# Substitutions in a minibinder against FlgN

The target is the flagellar protein FlgN from Acidimicrobiales.

Target sequence: MERIAAVLERERELLELLLFKLVETRLILESGEVRFLSRATREVERARTRTREVDLMRAATVAQHADGSTLRRLAATAPEPWPGIFRDHHDLLVALVAEIEVTAHRNAGEARSGLDSLRLAKVSAGMTEHPGVDRRDAELVRLAQGAAYETVLATASRLRMPDLLDFLR

Starting binder: MLTKEEKKEVLKVAYKYKGKEAFKEALAELLWNLEENPDLPEAVKEVAKEIGDEEVAKRFAEVEDLDELAEILKEFLNS

A model of the two together, with the target as the first chain:
């Protein structure tokens, strides 16, 4: 029980960090400060990777104790003081995962909107007679912004953790 | 960040309780973060010798670095 509680605490801390980085990314998207998206996304990826590694350790720790058990079952069958401790972990982890999913979905929506806006701007620029240098500079900026938005989408698509969701059932 | 011993525990337990496919998936997750898991080839090499699976031992017991590990895992996932 102590090993399970310890790894759940490690996972909670990393999920909180992941949520923090996702909220930072959301604020950057909403403000239009696209120049920071590449770094924000890299930080989300790092937090995601660390969280998934600890979730692998959680799955291993639980399997060695009670293979196939959910956190609710651990809480229901554990001796005192563990039932209350595990129920508290369950409620915190469910809330964190839900907030992560909502924030990731919102970030993906903003990134899609950003890509759509860049596509429209590209069409408009292509219809405008500009000196080639000015048009090329604008195109390079749009390309960099598009790459940043695509990275946000790719990262959001990789945030789901089905084994953790099954454990929290 | 997991320690080398924790990475080994993850891999051994995945194999023991969930089988060869779970081992492949866990290894792929750890390999995803190459820069933070430089000890992964050594961890996998040690696990390959400990778990008693002839195919895993044949594929991984002599792995030396992350690039070689990635190639071996790519082949293993397709087998």
């Amino acid at each position: 029980m102590e090993r399970i509680a310890a790894v759940l605490e490690r996972e909670r801390e990393l999920l909180e960090l992941l949520l923090f980085k996702l909220v930072e990314t959301r604020l950057i998207l909403e403000s239009g400060e696209v120049r920071f998206l590449s770094r924000a996304t890299r930080e989300v990826e790092r937090a995601r990777t660390r969280t998934r590694e600890v979730d692998l350790m959680r799955a291993a720790t639980v399997a060695q104790h009670a293979d196939g058990s959910t956190l609710r079952r651990l809480a229901a069958t554990a001796p005192e003081p563990w039932p209350g401790i595990f129920r508290d972990h369950h409620d915190l982890l469910v809330a964190l995962v839900a907030e992560i999913e909502v924030t990731a979905h919102r970030n993906a929506g903003e990134a899609r909107s950003g890509l759509d806006s860049l596509r429209l701007a590209k069409v408009s620029a292509g219809m405008t007679e500009h000196p080639g240098v000015d048009r090329r500079d604008a195109e390079l900026v749009r390309l960099a912004q598009g790459a940043a938005y695509e990275t946000v989408l790719a990262t959001a698509s990789r945030l789901r953790m089905p084994d953790l969701l099954d454990f929290l059932r | 960040m997991l320690t080398k011993e924790e990475k080994k525990e993850v891999l051994k337990v995945a194999y023991k309780y969930k089988g060869k496919e779970a081992f492949k998936e866990a290894l792929a997750e750890l390999l995803w973060n190459l820069e933070e898991n430089p000890d992964l080839p050594e961890a996998v090499k040690e696990v390959a010798k400990e778990i008693g699976d002839e195919e895993v031992a044949k594929r991984f017991a002599e792995v030396e670095d992350l690039d070689e590990l990635a190639e071996i895992l790519k082949e293993f996932l397709n087998s």

All structures and binding effects here are computed rather than measured, and they may be mistaken.

## Y to K at position 17

Y17, in the binder's first helix, lies against the target's A63, Q64 and D67. With lysine there, predicted binding is essentially unchanged, and the starting design is kept. K17 touches only A63, which suggests that the ring's wider contacts add little.

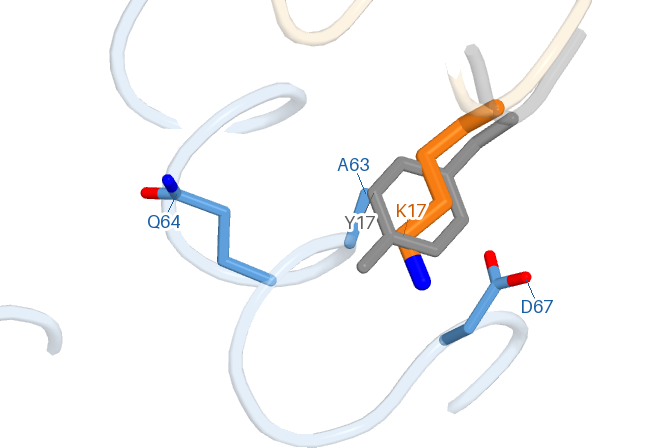
Y to K at position 17 beside the target's A63, Q64 and D67, with the old side chain gray, the new one orange and target residues blue. These views use one predicted model apiece and draw its polar contacts as dashes; a bond that most other predictions lack is treated as absent in the text.

## E to D at position 9

In the same helix, E9 forms a salt bridge with the target's R3 and rests against its M57. The substitution is predicted to impair binding, and the mutant cannot be placed reliably. Aspartate keeps the charge but is one carbon shorter, so it may fall short of R3.

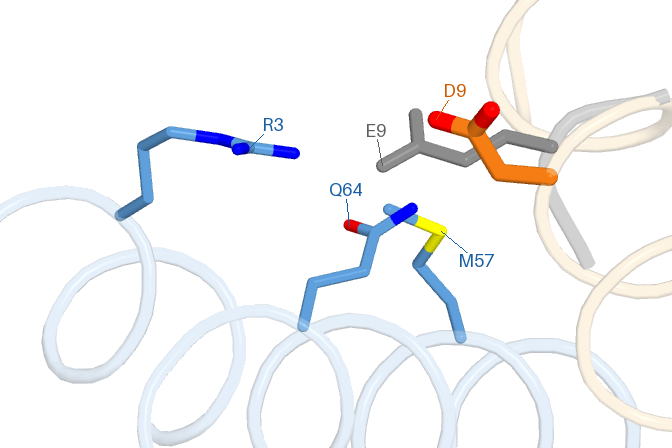
E to D at position 9, with the target's R3, M57 and Q64.

## M to E at position 1, L to H at position 2

At the binder's N-terminus, M1 grazes the target's R10, R50 and E53, while L2 nestles against its E53, V54 and M57. The modelled interface deteriorates sharply, leaving no dependable pose. Losing leucine's hydrophobic contact is a plausible cause, though the two substitutions cannot be separated.

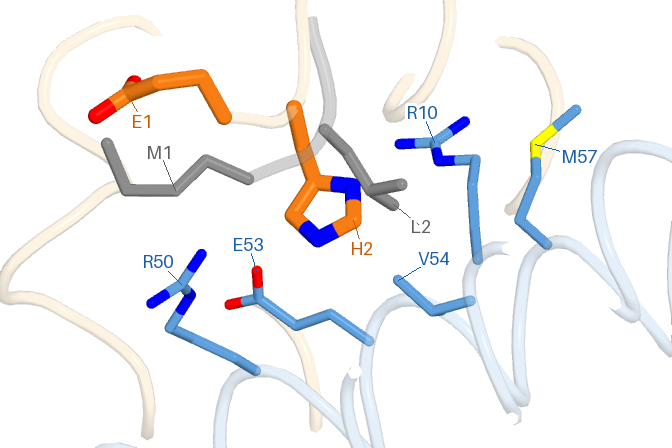
M to E at position 1 and L to H at position 2, laid onto the earlier pose near the target's R10, R50, E53, V54 and M57.

## L to I at position 30

L30, in the binder's second helix, sits against the target's E53 and L56. Isoleucine is predicted to impair binding severely, and its contacts are uncertain. It is just as hydrophobic as leucine but branches closer to the backbone, a shape that may suit neither the helix nor this surface.

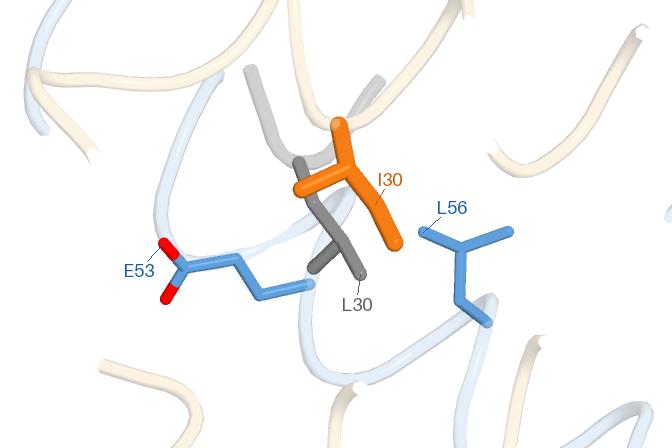
L to I at position 30, with the target's E53 and L56.

## E to L at position 36

From a binder loop, E36 makes a salt bridge with the target's R46. The modelled interface deteriorates with leucine, and no trustworthy pose emerges. A nonpolar side chain cannot pair with arginine's charge, which probably explains the loss.

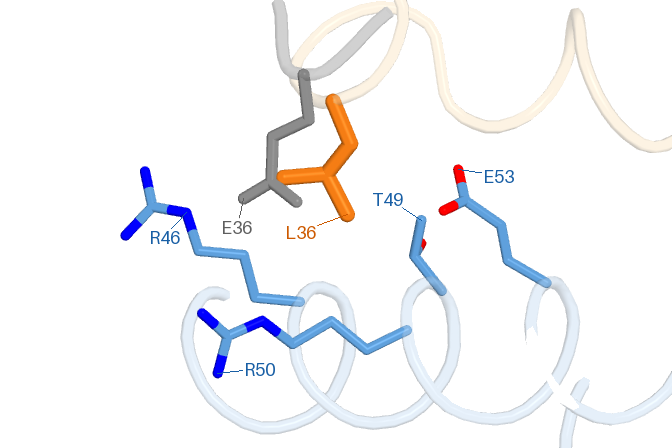
E to L at position 36, with the target's R46, T49, R50 and E53.

## N to D at position 33

N33, in the same loop, leans on the target's T49. This mutant is predicted to impair binding, and its position on the target is unclear. Aspartate is about the same size, but it cannot donate a side-chain hydrogen bond, and the target's nearby E53 may repel it.

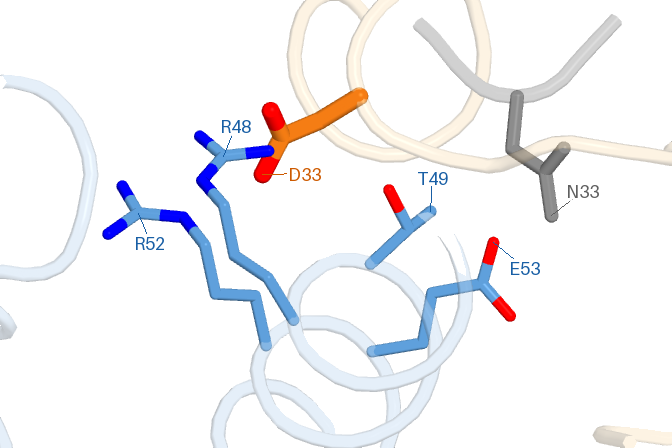
N to D at position 33, laid onto the earlier pose near the target's R48, T49, R52 and E53.

## M to P at position 1, E to K at position 9, E to D at position 36

The binder's M1 is only lightly engaged, while E9 and E36 pair with the target's R3 and R46, respectively. Together the substitutions are predicted to impair binding, with no reliable pose. Lysine facing R3 would turn attraction into repulsion, but the other changes may also contribute.

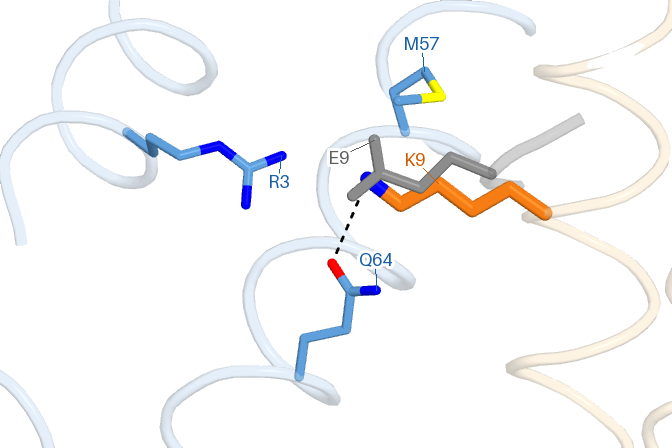
E to K at position 9, with the target's R3, M57 and Q64.

## L to I at position 2, E to D at position 29, E to S at position 36

Binder L2 meets the target's E53, V54 and M57. Binder E29 pairs with the target's R52 and touches its L56, and E36 pairs with its R46. The modelled interface deteriorates greatly, and the new contacts cannot be trusted. Shortening one acid and removing another could disrupt both salt bridges, though no substitution can be singled out.

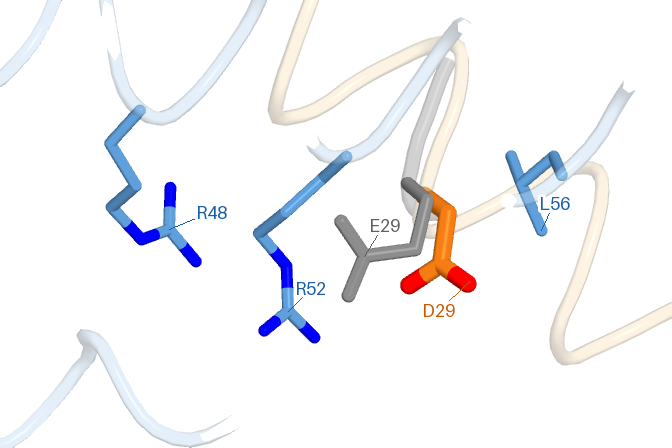
E to D at position 29, laid onto the earlier pose near the target's R48, R52 and L56.

## W to K at position 32

W32, in the binder's second helix, only brushes the target's E45, R48, T49 and R158. Lysine is predicted to improve binding, and this mutant becomes the best design so far. The contacts do not explain why: K32 sits near the target's positive R48, and binder E36 now lies near the target's negative E53. Perhaps the bulky ring was simply a poor fit at this polar edge.

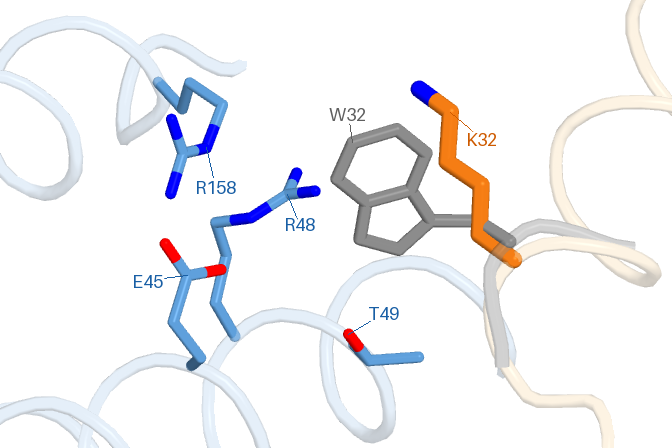
W to K at position 32, with the target's E45, R48, T49 and R158.

## E to D at position 6, K to R at position 32, E to D at position 36

E6, in the binder's first helix, pairs with the target's R10 and touches its M57. Binder K32 and E36 lie near like charges, the target's R48 and E53. Against the best design so far, the modelled interface deteriorates sharply, and the pose is uncertain. Every charge is preserved, so side-chain reach or shape probably matters at one or more of these positions.

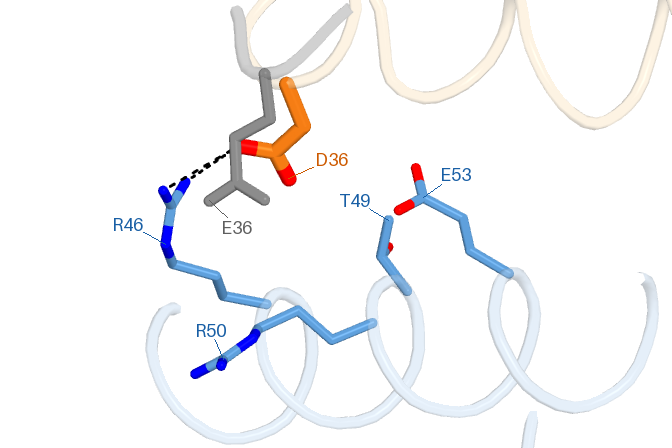
E to D at position 36, with the target's R46, T49, R50 and E53.

## Y to E at position 17, N to H at position 33, E to L at position 36

Binder Y17 covers the target's A63, Q64 and D67. Binder N33 touches the target's T49 and now hydrogen-bonds to its E53, which E36 also approaches. The combination is predicted to impair binding heavily and gives no credible pose. L36 was already unfavorable alone, while E17 may be repelled by the target's D67 and H33 may crowd the loop.

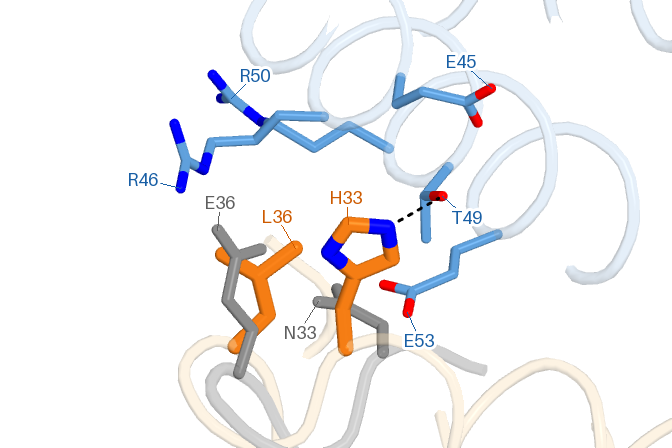
N to H at position 33 and E to L at position 36, with the target's E45, R46, T49, R50 and E53.

## L to H at position 30

In the best design so far, binder L30 rests against the target's E53. With histidine, the modelled interface deteriorates severely. H30 still touches E53, but binder E9 loses contact with the target's M57. A polar ring may be costly in this sheltered spot and could shift how the binder sits.

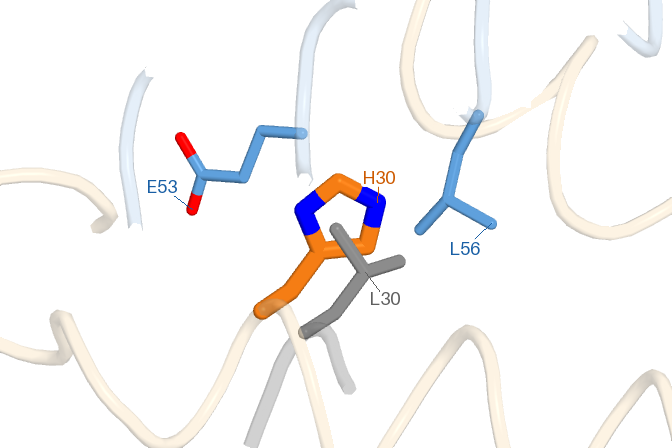
L to H at position 30, with the target's E53 and L56.

## K to V at position 12, E to N at position 25

Neither K12, in the binder's first helix, nor E25, in its second, touches the target consistently. The pair is predicted to improve binding and joins K32 in the best design so far. V12 and N25 make no steady contact either, so any benefit is presumably indirect, perhaps through the binder's own fold.

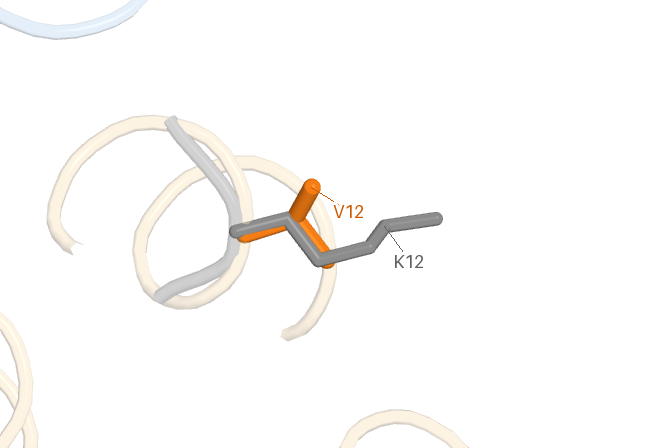
K to V at position 12, with no target residue close enough to be drawn.

## Y to K at position 17, K to F at position 18, L to H at position 30

Binder Y17 lies along the target's A63, Q64 and D67, K18 grazes its D67, and L30 meets its E53 and L56. A large deterioration of the modelled interface follows. K17 keeps only faint contact, F18 touches the target's A63, and H30 hydrogen-bonds to its E53. Binder E9 again loses the target's M57, as it did with H30 alone, making histidine the leading suspect.

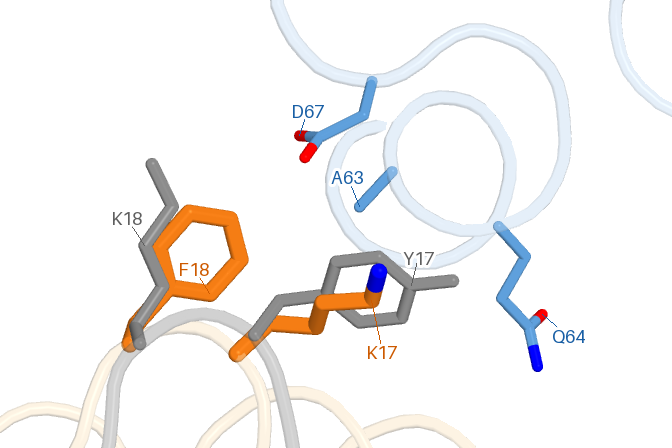
Y to K at position 17 and K to F at position 18, with the target's A63, Q64 and D67.

## V to A at position 13, L to F at position 30, V to I at position 56

Binder V13 touches the target's A60 and Q64, and L30 its E53 and L56. V56, in the binder's fourth helix, has no steady target contact. The modelled interface improves, and all three substitutions enter the best design so far.

A13 keeps contact with the target's A60, F30 lies against its E53, and I56 stays out of the interface. Binder E9 gains a hydrogen bond to the target's Q64, possibly because alanine leaves room. Phenylalanine may also offer a broader nonpolar face, but this mutant cannot apportion the credit.

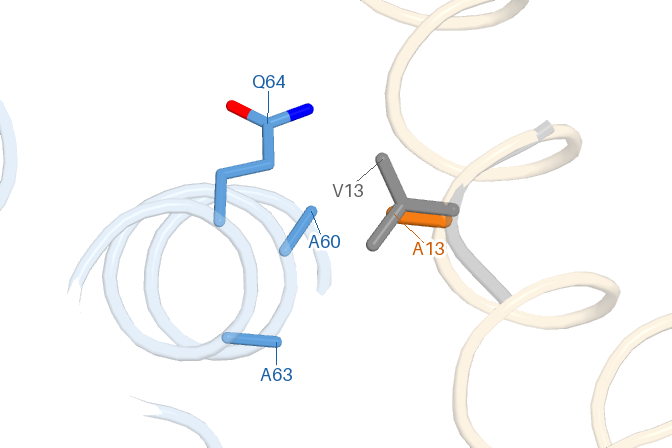
V to A at position 13, with the target's A60, A63 and Q64.

## Y to K at position 17, F to H at position 30, L to A at position 34

Binder Y17 contacts the target's A63, Q64 and D67, and F30 its E53, while the loop residue L34 makes no lasting contact. This mutant is predicted to impair binding.

Several polar contacts nevertheless appear. K17 forms a salt bridge with the target's D67, H30 and N33 hydrogen-bond to its E53, and the binder's M1 makes a backbone hydrogen bond with its R10. A34 stays clear of the target. These gains may not repay the cost of a polar residue at position 30, although A34 could share the blame.

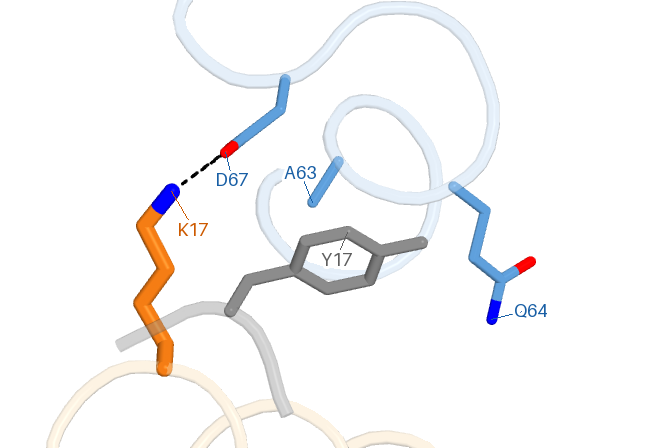
Y to K at position 17, with the target's A63, Q64 and D67.

## F to Y at position 23, F to H at position 30

Both residues belong to the binder's second helix, where F23 has no steady target contact and F30 meets the target's E53. The modelled interface deteriorates greatly, with no dependable pose. This fits the earlier results for H30, though the added hydroxyl of Y23 might also disturb the fold.

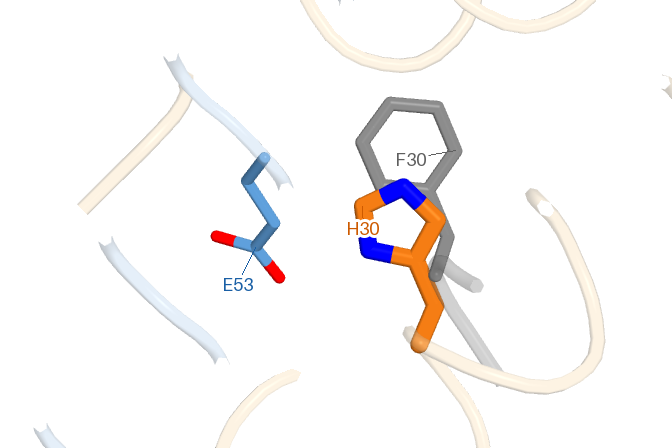
F to H at position 30, with the target's E53.

## A to V at position 13

Binder A13 sits against the target's A60. Restoring valine leaves predicted binding about the same, so alanine stays. V13 regains contact with the target's Q64, while binder E9 loses its hydrogen bond to that residue, perhaps an even trade. The earlier gain therefore probably owes more to F30, I56 or both than to A13.

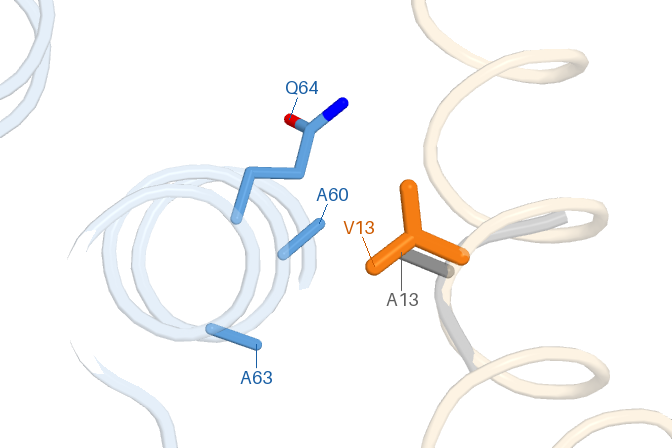
A to V at position 13, with the target's A60, A63 and Q64.

## The resulting design

The best design overall carries V12, A13, N25, F30, K32 and I56. It is predicted to bind far better than the starting design, and its interface is modelled with confidence.

Final binder: MLTKEEKKEVLVAAYKYKGKEAFKNALAEFLKNLEENPDLPEAVKEVAKEIGDEEIAKRFAEVEDLDELAEILKEFLNS

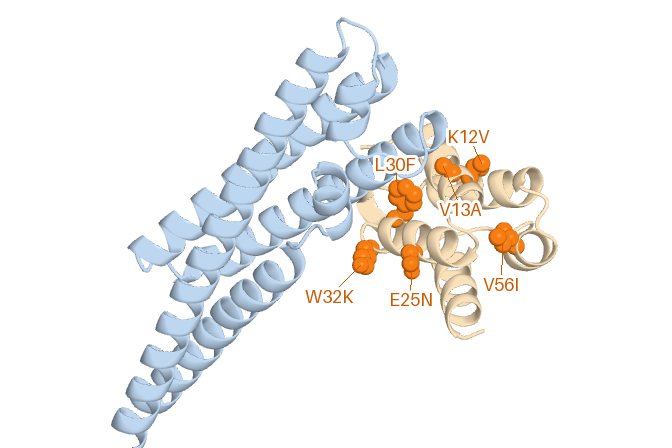
The final complex, with the target pale blue, the binder pale orange and side chains that differ from the start as orange spheres.

## What FlgN wants from a binder

The predictions favor a nonpolar center along the target's E53 to A60, supplied by binder L2, V10, A13 and F30. Position 30 is especially selective: leucine and phenylalanine are accommodated, whereas isoleucine and histidine are predicted to impair binding severely. Position 13 accepts alanine or valine.

Around this center, the predictions favor glutamates that reach the target's arginines. Binder E6 pairs with R10, E9 with R3, and E36 with R46 and R50. The evidence is most direct at positions 9 and 36, where single substitutions are unfavorable. E29, which touches the target's L56, and L2 and E6 were changed only in combinations, so the case for them is less certain. Neutral amides suit the binder's loop, with N33 against the target's T49 and N37 hydrogen-bonded to its E53.

At the edges, binder position 17 tolerates tyrosine or lysine, and position 32 is predicted to do better with lysine than with tryptophan. The predictions argue against shortening or removing the interface glutamates, placing an acid at position 33, or giving up nonpolar contact at position 30 for a hydrogen bond.